The target is a four helix bundle protein from Prevotellaceae; the sequence shown may be one domain of it: MELFYYRRLDVYRDAKQLAVNINEVLKSFPKEERYALTSQLQRASTSVMFNIAEGFGRYSSKERTHFLDIANGSLMEVSSQIELAEAYHYISTTQREEFDNQILSIVKQLAGLRKALLQSPNSSSLITK
The starting binder is a 63-residue minibinder: SEEEKREFLEILKQNRKDAEDIMERLGYLIKMGDKSPEMIKLYEQHKELAEEYKQMIKELANQ

The predicted pose of the binder on its target:
């Protein structure tokens, strides 16, 4: 029985999978990147899923939206860092394109959830009258 | 224990309410014209979550 609501969300599961997939490619990055790009990617990629979880631990739509916006910012960091990793030849163009698709899917899900959370609760209930 | 059962039921009921609230907000946005594939998928995901929590509540209440 899964009691943590956020773990059931596709957006969270997709963010977790992105972090796992990034961790796999980081194993092949040169040692010189250990305290540079490798560390930056680890932090940014895990930050996506952690901020989604934090948002759904809040009670208000405003607070939930705030953390979803932070998660989206972390996705932009990941996108930029993955492009640099491709430019350095640490990952292939095919790998970078696969990461772009994963990132875009999460961005679109966050945008849809953000729109829903910003909608007034009274509008959704009262309109059926 | 009965106390643990009551606590779990409260969590599941709150999760059901949260899923239903988001589902209803997404449904409204879709009715108002936001019919992107991503919006429809989010709506259906939350509809399924709400149904799954309804089922979990029913199962736990019957133990």
């Amino acid at each position: 029985m899964e009691l943590f609501y956020y773990r059931r969300l596709d957006v969270y599961r997709d963010a977790k999978q992105l972090a796992v997939n990034i961790n796999e490619v980081l194993k092949s990055f040169p040692k010189e990147e250990r305290y540079a790009l490798t560390s930056q990617l680890q932090r940014a990629s895990t930050s996506v899923m952690f901020n989604i979880a934090e948002g759904f631990g809040r009670y208000s739509s405003k607070e939930r939206t705030h953390f979803l916006d932070i998660a989206n910012g972390s996705l932009m960091e990941v996108s930029s860092q993955i492009e640099l990793a491709e430019a350095y030849h640490y990952i292939s163009t095919t790998q970078r394109e696969e990461f772009d698709n994963q990132i875009l899917s999460i961005v679109k899900q966050l945008a849809g959830l953000r729109k829903a959370l910003l909608q007034s609760p009274n509008s959704s209930s009262l309109i059926t009258k | 224990s009965e106390e643990e059962k009551r606590e779990f039921l409260e969590i599941l009921k709150q999760n059901r309410k949260d899923a239903e609230d988001i589902m209803e907000r997404l449904g409204y946005l879709i009715k108002m014209g936001d019919k992107s594939p991503e919006m429809i998928k989010l709506y259906e995901q939350h509809k399924e979550l709400a149904e799954e929590y309804k089922q979990m509540i029913k199962e736990l209440a019957n133990q």

The binder lays two helices, joined by a short loop, against the target. Early in helix 1, Phe8, Ile11 and Leu12 meet the target's Leu3, near its N-terminus, while Asn15, Asp18 and Ala19 surround the target's Tyr5. Further along, Arg25 hydrogen-bonds to the backbone of the target's Ala116, Leu117 and Gln119, close to where Leu26 and Leu29 lie. Helix 2 runs back past the target's Gly112, Asp10 and Arg8 to bring Tyr53 to Tyr5. Charge pairs ring the site: binder Asp18 with target Arg64, Asp34 with Lys115, Glu38 with Lys108, and Glu52 with Arg8. Structures and binding effects alike are computed here, not measured. Each design modifies the best one so far, called the template.

The first design carries threonine in place of Arg25, in helix 1, and glutamine in place of Asp34, in the loop. Seemingly, its predicted affinity for the target is lower than the template's, so the starting design remains the template. Arg25 hydrogen-bonds to three backbone positions on the target; Thr25 keeps only packing contacts, with Ala116, Gln119 and Ser120. Gln34 exchanges the salt bridge to Lys115 for a hydrogen bond. Both substitutions remove a charge, and the loss of polar anchoring probably matters, though the two are not separated.

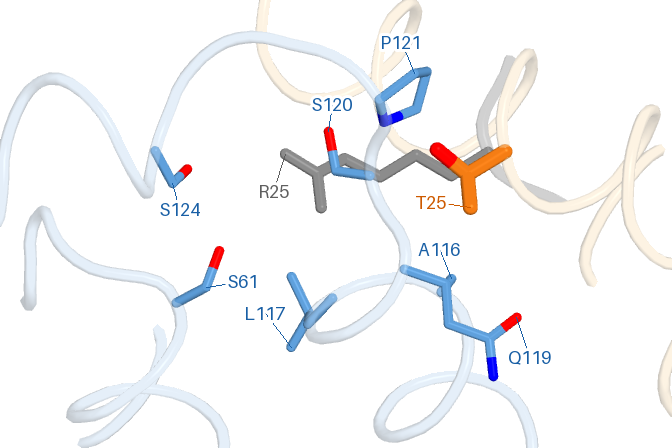
Threonine in place of Arg25, with the old side chain in gray, the new one in orange and target residues, including Ala116, Leu117 and Gln119, in blue. The close-ups each come from a single predicted structure, whose polar contacts are dashed; the text counts only contacts that most of the models share.

The next design has methionine in place of Ala19 and glutamate in place of Tyr28, both in helix 1. Together they produce tighter predicted binding than the template, and both are carried forward. Met19 still packs against the target's Tyr5, as Ala19 does. Tyr28 leaves Gln119 and Ile127, and Glu28 rests against Asn122 instead. Elsewhere, binder Lys41 gains a salt bridge with Asp10, and Tyr53 a hydrogen bond to the backbone of Glu2. These new polar contacts may contribute, but the pair does not show which substitution helps.

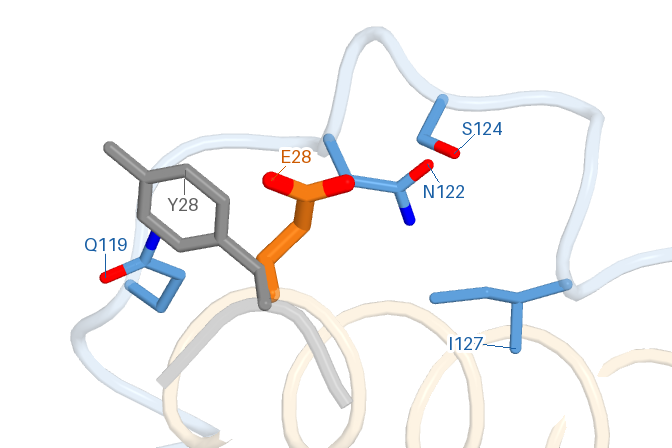
Glutamate in place of Tyr28, near target residues Gln119, Asn122 and Ile127.

Serine in place of Leu29, in helix 1, comes with leucine in place of Met39, in helix 2. By the model's reckoning, this design is a far weaker binder than the template, which is kept. Leu29 packs against Lys115, Ala116 and Gln119 of the target; Ser29 retains only a hydrogen bond to Gln119. Leu39 still touches Gly112, as Met39 does. The small, polar serine plausibly gives up useful apolar contact, but Ile11 and Leu12 also lose Leu3, and the two substitutions are not tested apart.

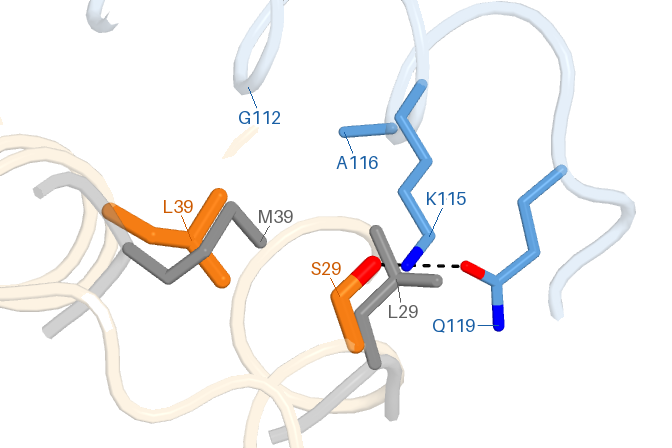
Serine in place of Leu29 and leucine in place of Met39, near target residues Gly112, Lys115, Ala116 and Gln119.

Isoleucine in place of Leu26, in helix 1, is paired with lysine in place of Tyr53, in helix 2. With both in the binder, the complex is expected to be much less stable, and the template does not change. In the template, Leu26 packs against the target's Ala116, while Tyr53 packs against Tyr5 and hydrogen-bonds to the backbone of Glu2. The model cannot place the altered binder with confidence, so no new contacts can be read. Lysine does lack tyrosine's aromatic ring, a possible reason for the drop, but the blame cannot be assigned to either position.

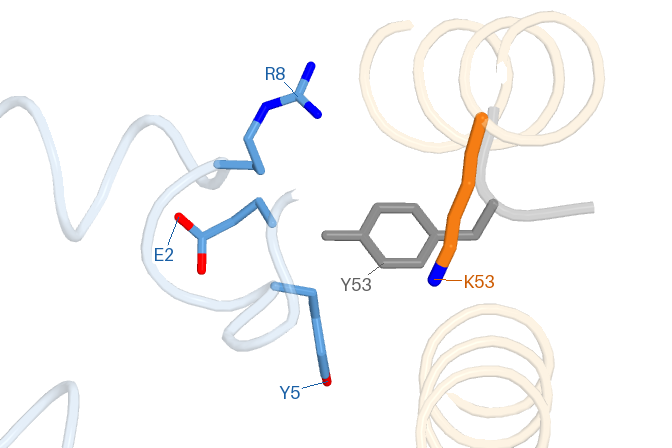
Lysine in place of Tyr53, laid onto the earlier design's pose beside target residues Glu2, Tyr5 and Arg8.

Two more helix 1 substitutions follow: glutamine in place of Asn15 and serine in place of Leu26. Model output for the pair shows improved binding to the target, and this design becomes the template. Asn15 hydrogen-bonds to the backbone of the target's Leu3; the longer Gln15 reaches the backbone of both Leu3 and Tyr5, and still packs against Tyr5. Ser26 makes only slight contact with Ala116, where Leu26 packs. The extra reach of glutamine is a plausible benefit, though its partner is not tested alone. The gain comes despite the loss of the salt bridge between binder Glu38 and target Lys108.

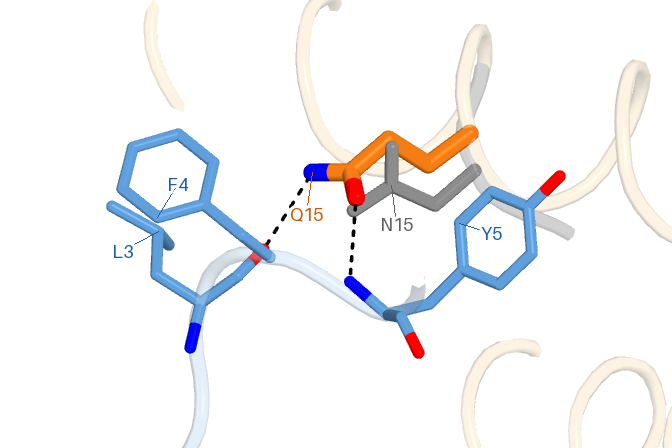
Glutamine in place of Asn15, near target residues Leu3, Phe4 and Tyr5.

Alanine in place of Met19 is a single substitution, restoring the starting residue in helix 1. Seemingly, the design's predicted affinity for the target is higher than the template's, and it takes over as the template. Both side chains pack against Tyr5. With alanine there, Ile11, Leu12 and Gln15 all pack against the target's Leu3, although Gln15 loses its hydrogen bond to that residue's backbone. The smaller side chain may let the neighboring contacts settle better.

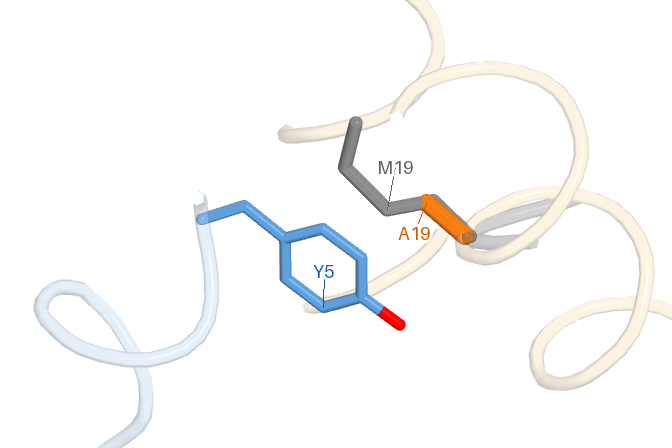
Alanine in place of Met19, beside target residue Tyr5.

Glutamine in place of Leu29 and tryptophan in place of Met32 both fall near the end of helix 1. The pair produces looser predicted binding than the template, which stands. Gln29 keeps contact with Lys115 and Gln119 and adds a hydrogen bond to Gln119, but no longer packs against Ala116. Met32 only grazes Gln119, and Trp32 finds no steady contact with the target at all. A polar side chain at position 29 may suit Ala116 poorly, but the two effects remain entangled.

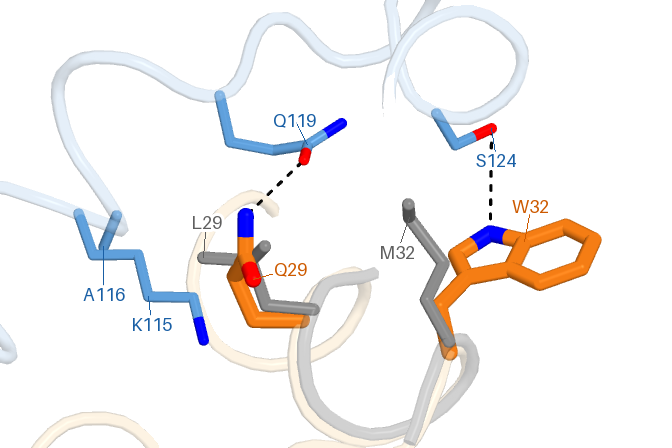
Glutamine in place of Leu29 and tryptophan in place of Met32, near target residues Lys115, Ala116 and Gln119.

Glutamate in place of Asp18, in helix 1, joins lysine in place of Leu49, in helix 2. By the model's reckoning, this design is a far weaker binder than the template, which is retained. Asp18 pairs with the target's Arg64 and hydrogen-bonds to Tyr5; Leu49 packs against Tyr5 and Arg8. The altered complex has no reliable modelled pose from which to read replacements. Lys49 would bring positive charge toward Arg8, a likely source of repulsion, but the share owed to Glu18 is unknown.

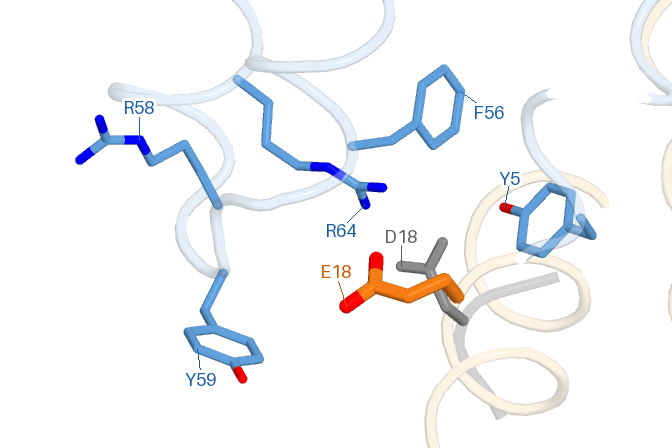
Glutamate in place of Asp18, laid onto the earlier design's pose near target residues Tyr5 and Arg64.

Valine in place of Leu12, in helix 1, stands alone. Assuming the binder acquires it, the complex is predicted to be far less stable, and the template is unchanged. Leu12 packs against the target's Leu3, whereas Val12 makes only marginal contact, and Gln15 loses its packing against Leu3 and Phe4. Valine is apolar too, but shorter, so it probably fills this contact less well.

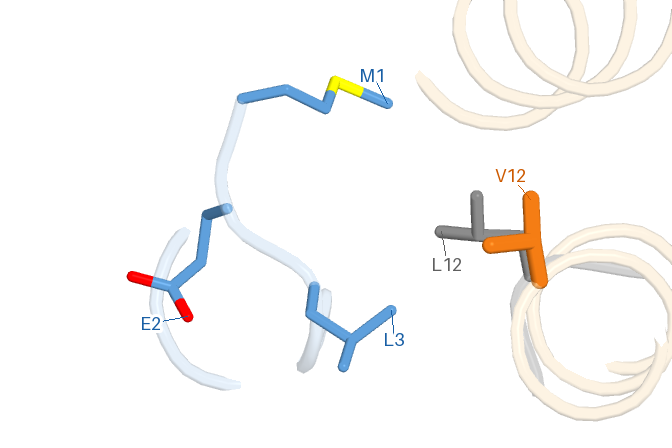
Valine in place of Leu12, near target residues Met1, Glu2 and Leu3.

Glutamine in place of Phe8 and leucine in place of Ile22 are both in helix 1. Model output for the pair shows essentially unaltered binding to the target, and the template is kept. Gln8 holds the same neighbors as Phe8, Met1 and Leu3. Leu22 keeps Leu113 and Leu117 and adds Phe56. The preserved contacts fit the even result, although opposing effects within the pair cannot be excluded.

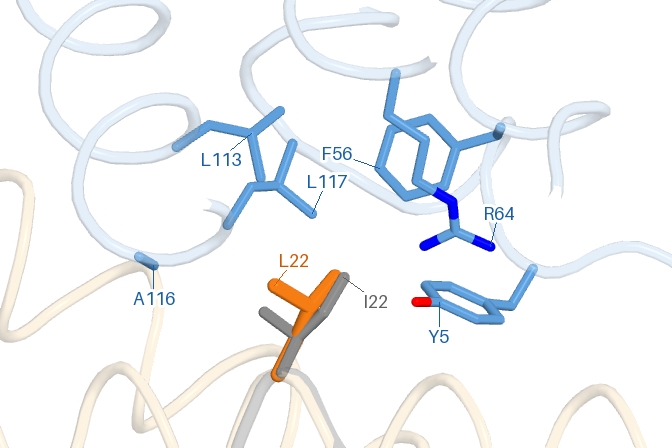
Leucine in place of Ile22, near target residues Phe56, Leu113 and Leu117.

Alanine in place of Asp18, in helix 1, accompanies tyrosine in place of Leu49, in helix 2. Seemingly, this design's predicted affinity for the target is far lower than the template's, so the template stays. Ala18 loses the salt bridge to Arg64 and the hydrogen bond to Tyr5. Tyr49 still packs against Tyr5 and Arg8, and adds a hydrogen bond to the backbone of Arg8. Binder Asp21 picks up Arg64, yet this does not rescue the design. Loss of the charge at position 18 is a plausible cause, though not an isolated one.

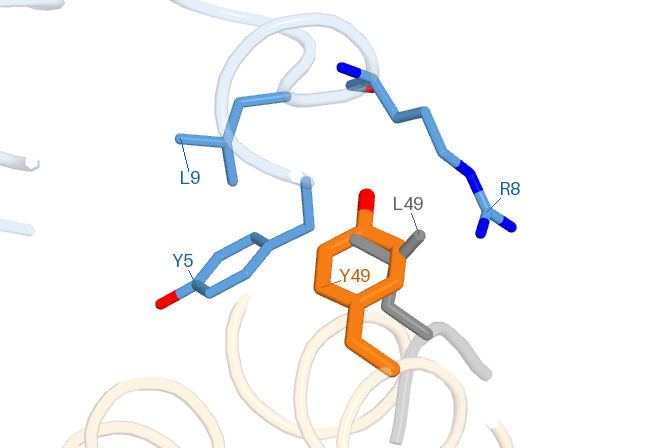
Tyrosine in place of Leu49, near target residues Tyr5, Arg8 and Leu9.

Leucine in place of Glu24, in helix 1, is combined with phenylalanine in place of Leu42, in helix 2. The two produce looser predicted binding than the template, which is not replaced. Glu24 lightly touches Asn122 and Ser125, and Leu24 holds no steady contact. Phe42 packs against Gln109, Gly112 and Leu113, more neighbors than Leu42 has. The added contacts therefore do not explain the decline; the bulk of phenylalanine may fit poorly.

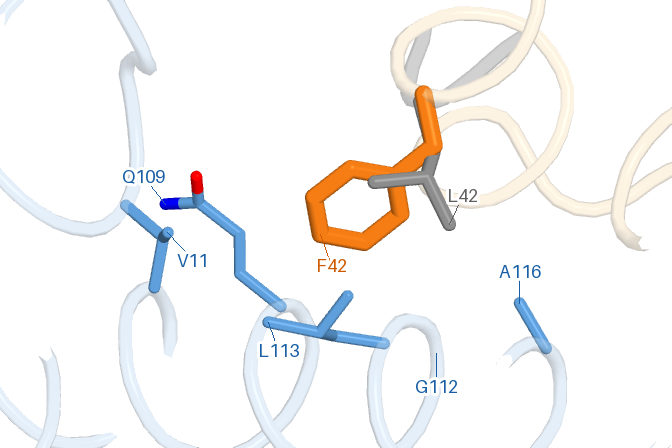
Phenylalanine in place of Leu42, near target residues Gln109, Gly112 and Leu113.

Glutamate in place of Leu12 returns to the helix 1 position facing Leu3. By the model's reckoning, this design is a far weaker binder than the template, which holds. Glu12 has only a faint contact with Leu3, and Gln15 and Tyr53 lose their packing there as well. A charged side chain is a poor match for an apolar leucine, which probably accounts for much of the loss.

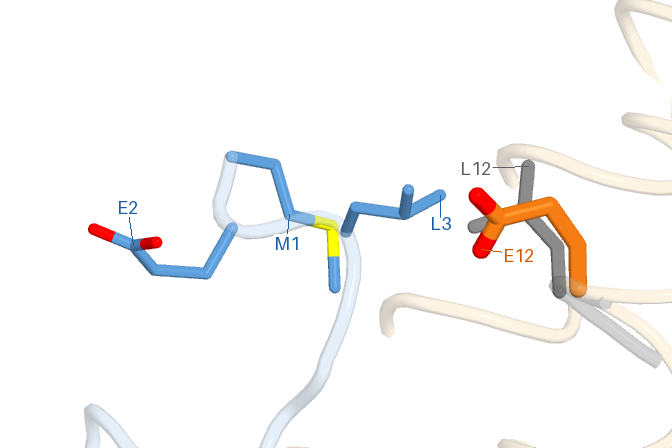
Glutamate in place of Leu12, near target residues Met1, Glu2 and Leu3.

Valine in place of Leu29, in helix 1, is tested by itself. Assuming the binder acquires it, the complex is expected to be about as stable as before, and the template is left as it is. Val29 keeps Lys115 and Gln119 but gives up Ala116. Valine remains apolar, which may be enough here.

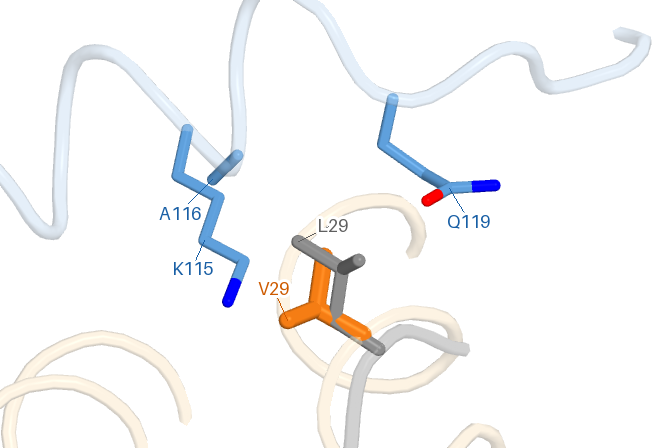
Valine in place of Leu29, near target residues Lys115, Ala116 and Gln119.

Phenylalanine in place of Tyr53, in helix 2, removes a single hydroxyl group. Model output shows severely impaired binding to the target, and the template remains. Tyr53 hydrogen-bonds to the backbone of Glu2 and Tyr5 and packs against Leu3 and Tyr5; Phe53 packs against Tyr5 alone. Ile11, Leu12 and Gln15 also lose Leu3. Since the aromatic ring is still present, the missing hydroxyl and its hydrogen bonds are the likely reason.

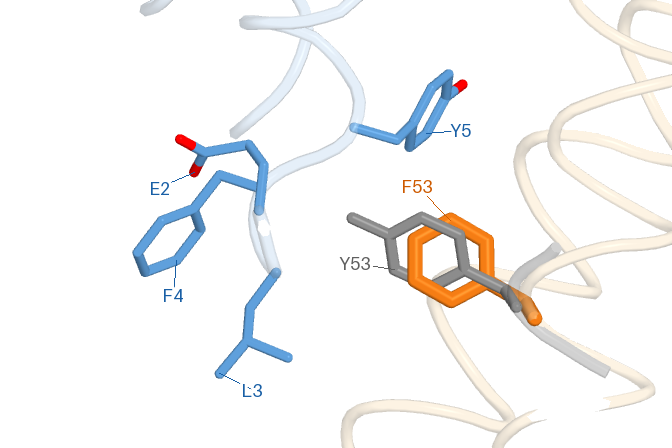
Phenylalanine in place of Tyr53, near target residues Glu2, Leu3 and Tyr5.

Valine in place of Met39 and glutamate in place of Gln45 are both in helix 2. Seemingly, the design's predicted affinity for the target is lower than the template's, and the template is kept. Met39 packs against Gly112 and Lys115, while Val39 scarcely reaches Gly112. Glu45 stays beside Asp10, hydrogen-bonding to its backbone, but places negative charge next to negative charge. That repulsion may weaken the complex, as may the shorter valine; Asp18 also loses its contacts with Tyr5 and Arg64.

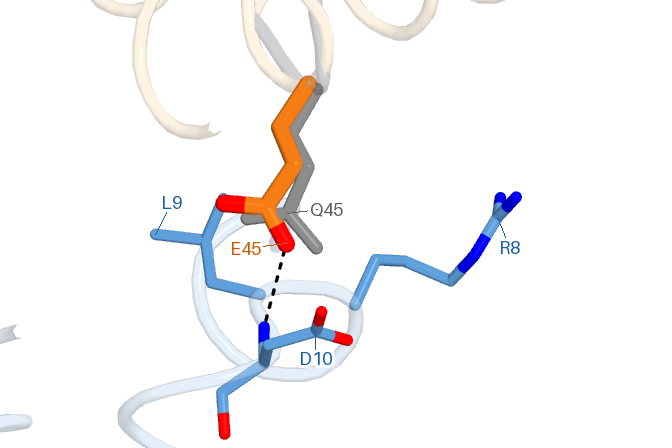
Glutamate in place of Gln45, near target residues Arg8, Leu9 and Asp10.

Methionine in place of Leu42 and glutamine in place of Glu52 are again helix 2 substitutions. The pair produces looser predicted binding than the template, which is unchanged. Met42 keeps Leu113 and adds Gly112, so contact at that position is not lost. Gln52 replaces the salt bridge to the target's Arg8 with a hydrogen bond. Losing the negative charge opposite arginine is the more evident cost, but the pair leaves this unproven.

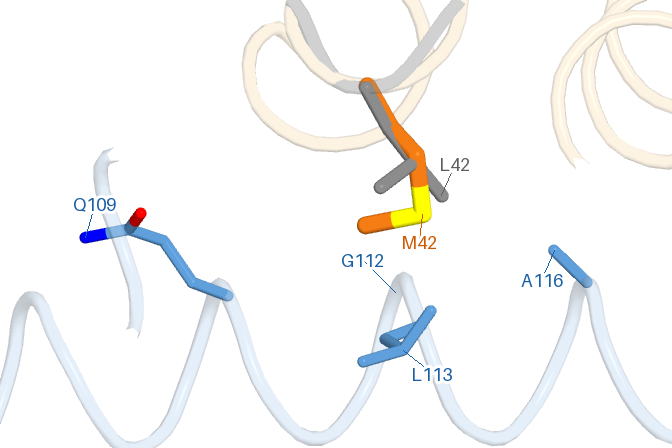
Methionine in place of Leu42, near target residues Gln109, Gly112 and Leu113.

The best design overall is the one created by returning position 19 to alanine. It differs from the start by Gln15, Ser26 and Glu28, and is predicted to bind far better than the starting design: SEEEKREFLEILKQQRKDAEDIMERSGELIKMGDKSPEMIKLYEQHKELAEEYKQMIKELANQ

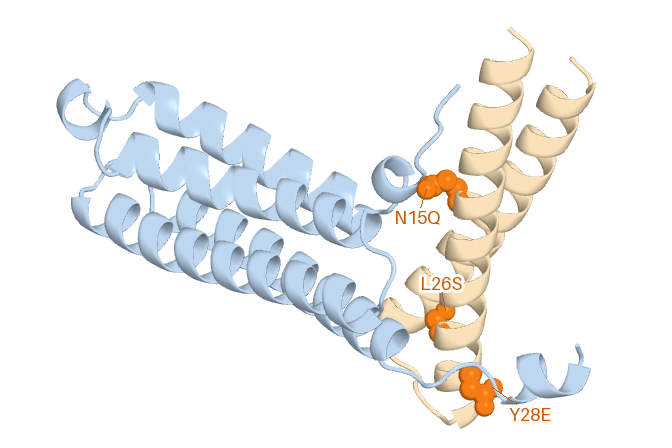
The whole final complex, with the target in pale blue, the binder in pale orange and the side chains that differ from the start as orange spheres.

What this target wants, as far as the predictions show, is a snug apolar contact at its N-terminal end, framed by well-placed polar groups. The clearest evidence comes from single substitutions. Position 12 favors leucine against the target's Leu3: shorter valine and charged glutamate both cost a great deal. Position 53 favors tyrosine, whose ring and hydroxyl both appear useful, since phenylalanine alone fares far worse. Position 19 favors small alanine over methionine in the later template. Position 29 tolerates valine as well as leucine, while the designs with serine or glutamine there decline, each alongside a second substitution.

Other lessons are more tentative, because the edits come in pairs. The predictions favor glutamine at position 15, within reach of the backbone near Leu3 and Tyr5, and accept serine at position 26 beside it. They also favor keeping aspartate at 18 near Arg64, arginine at 25 near the backbone of Leu117 and Gln119, aspartate at 34 near Lys115, and glutamate at 52 near Arg8. Leucine at 42 and 49 and methionine at 39 are the safer apolar choices in helix 2, and neutral glutamine at 45 suits Asp10 better than a second negative charge would. What to avoid is polarity or charge against Leu3, positive charge near Arg8, negative charge near Asp10, and the assumption that more contacts mean stronger binding: phenylalanine and methionine at position 42 both add neighbors, yet their designs are predicted to be weaker.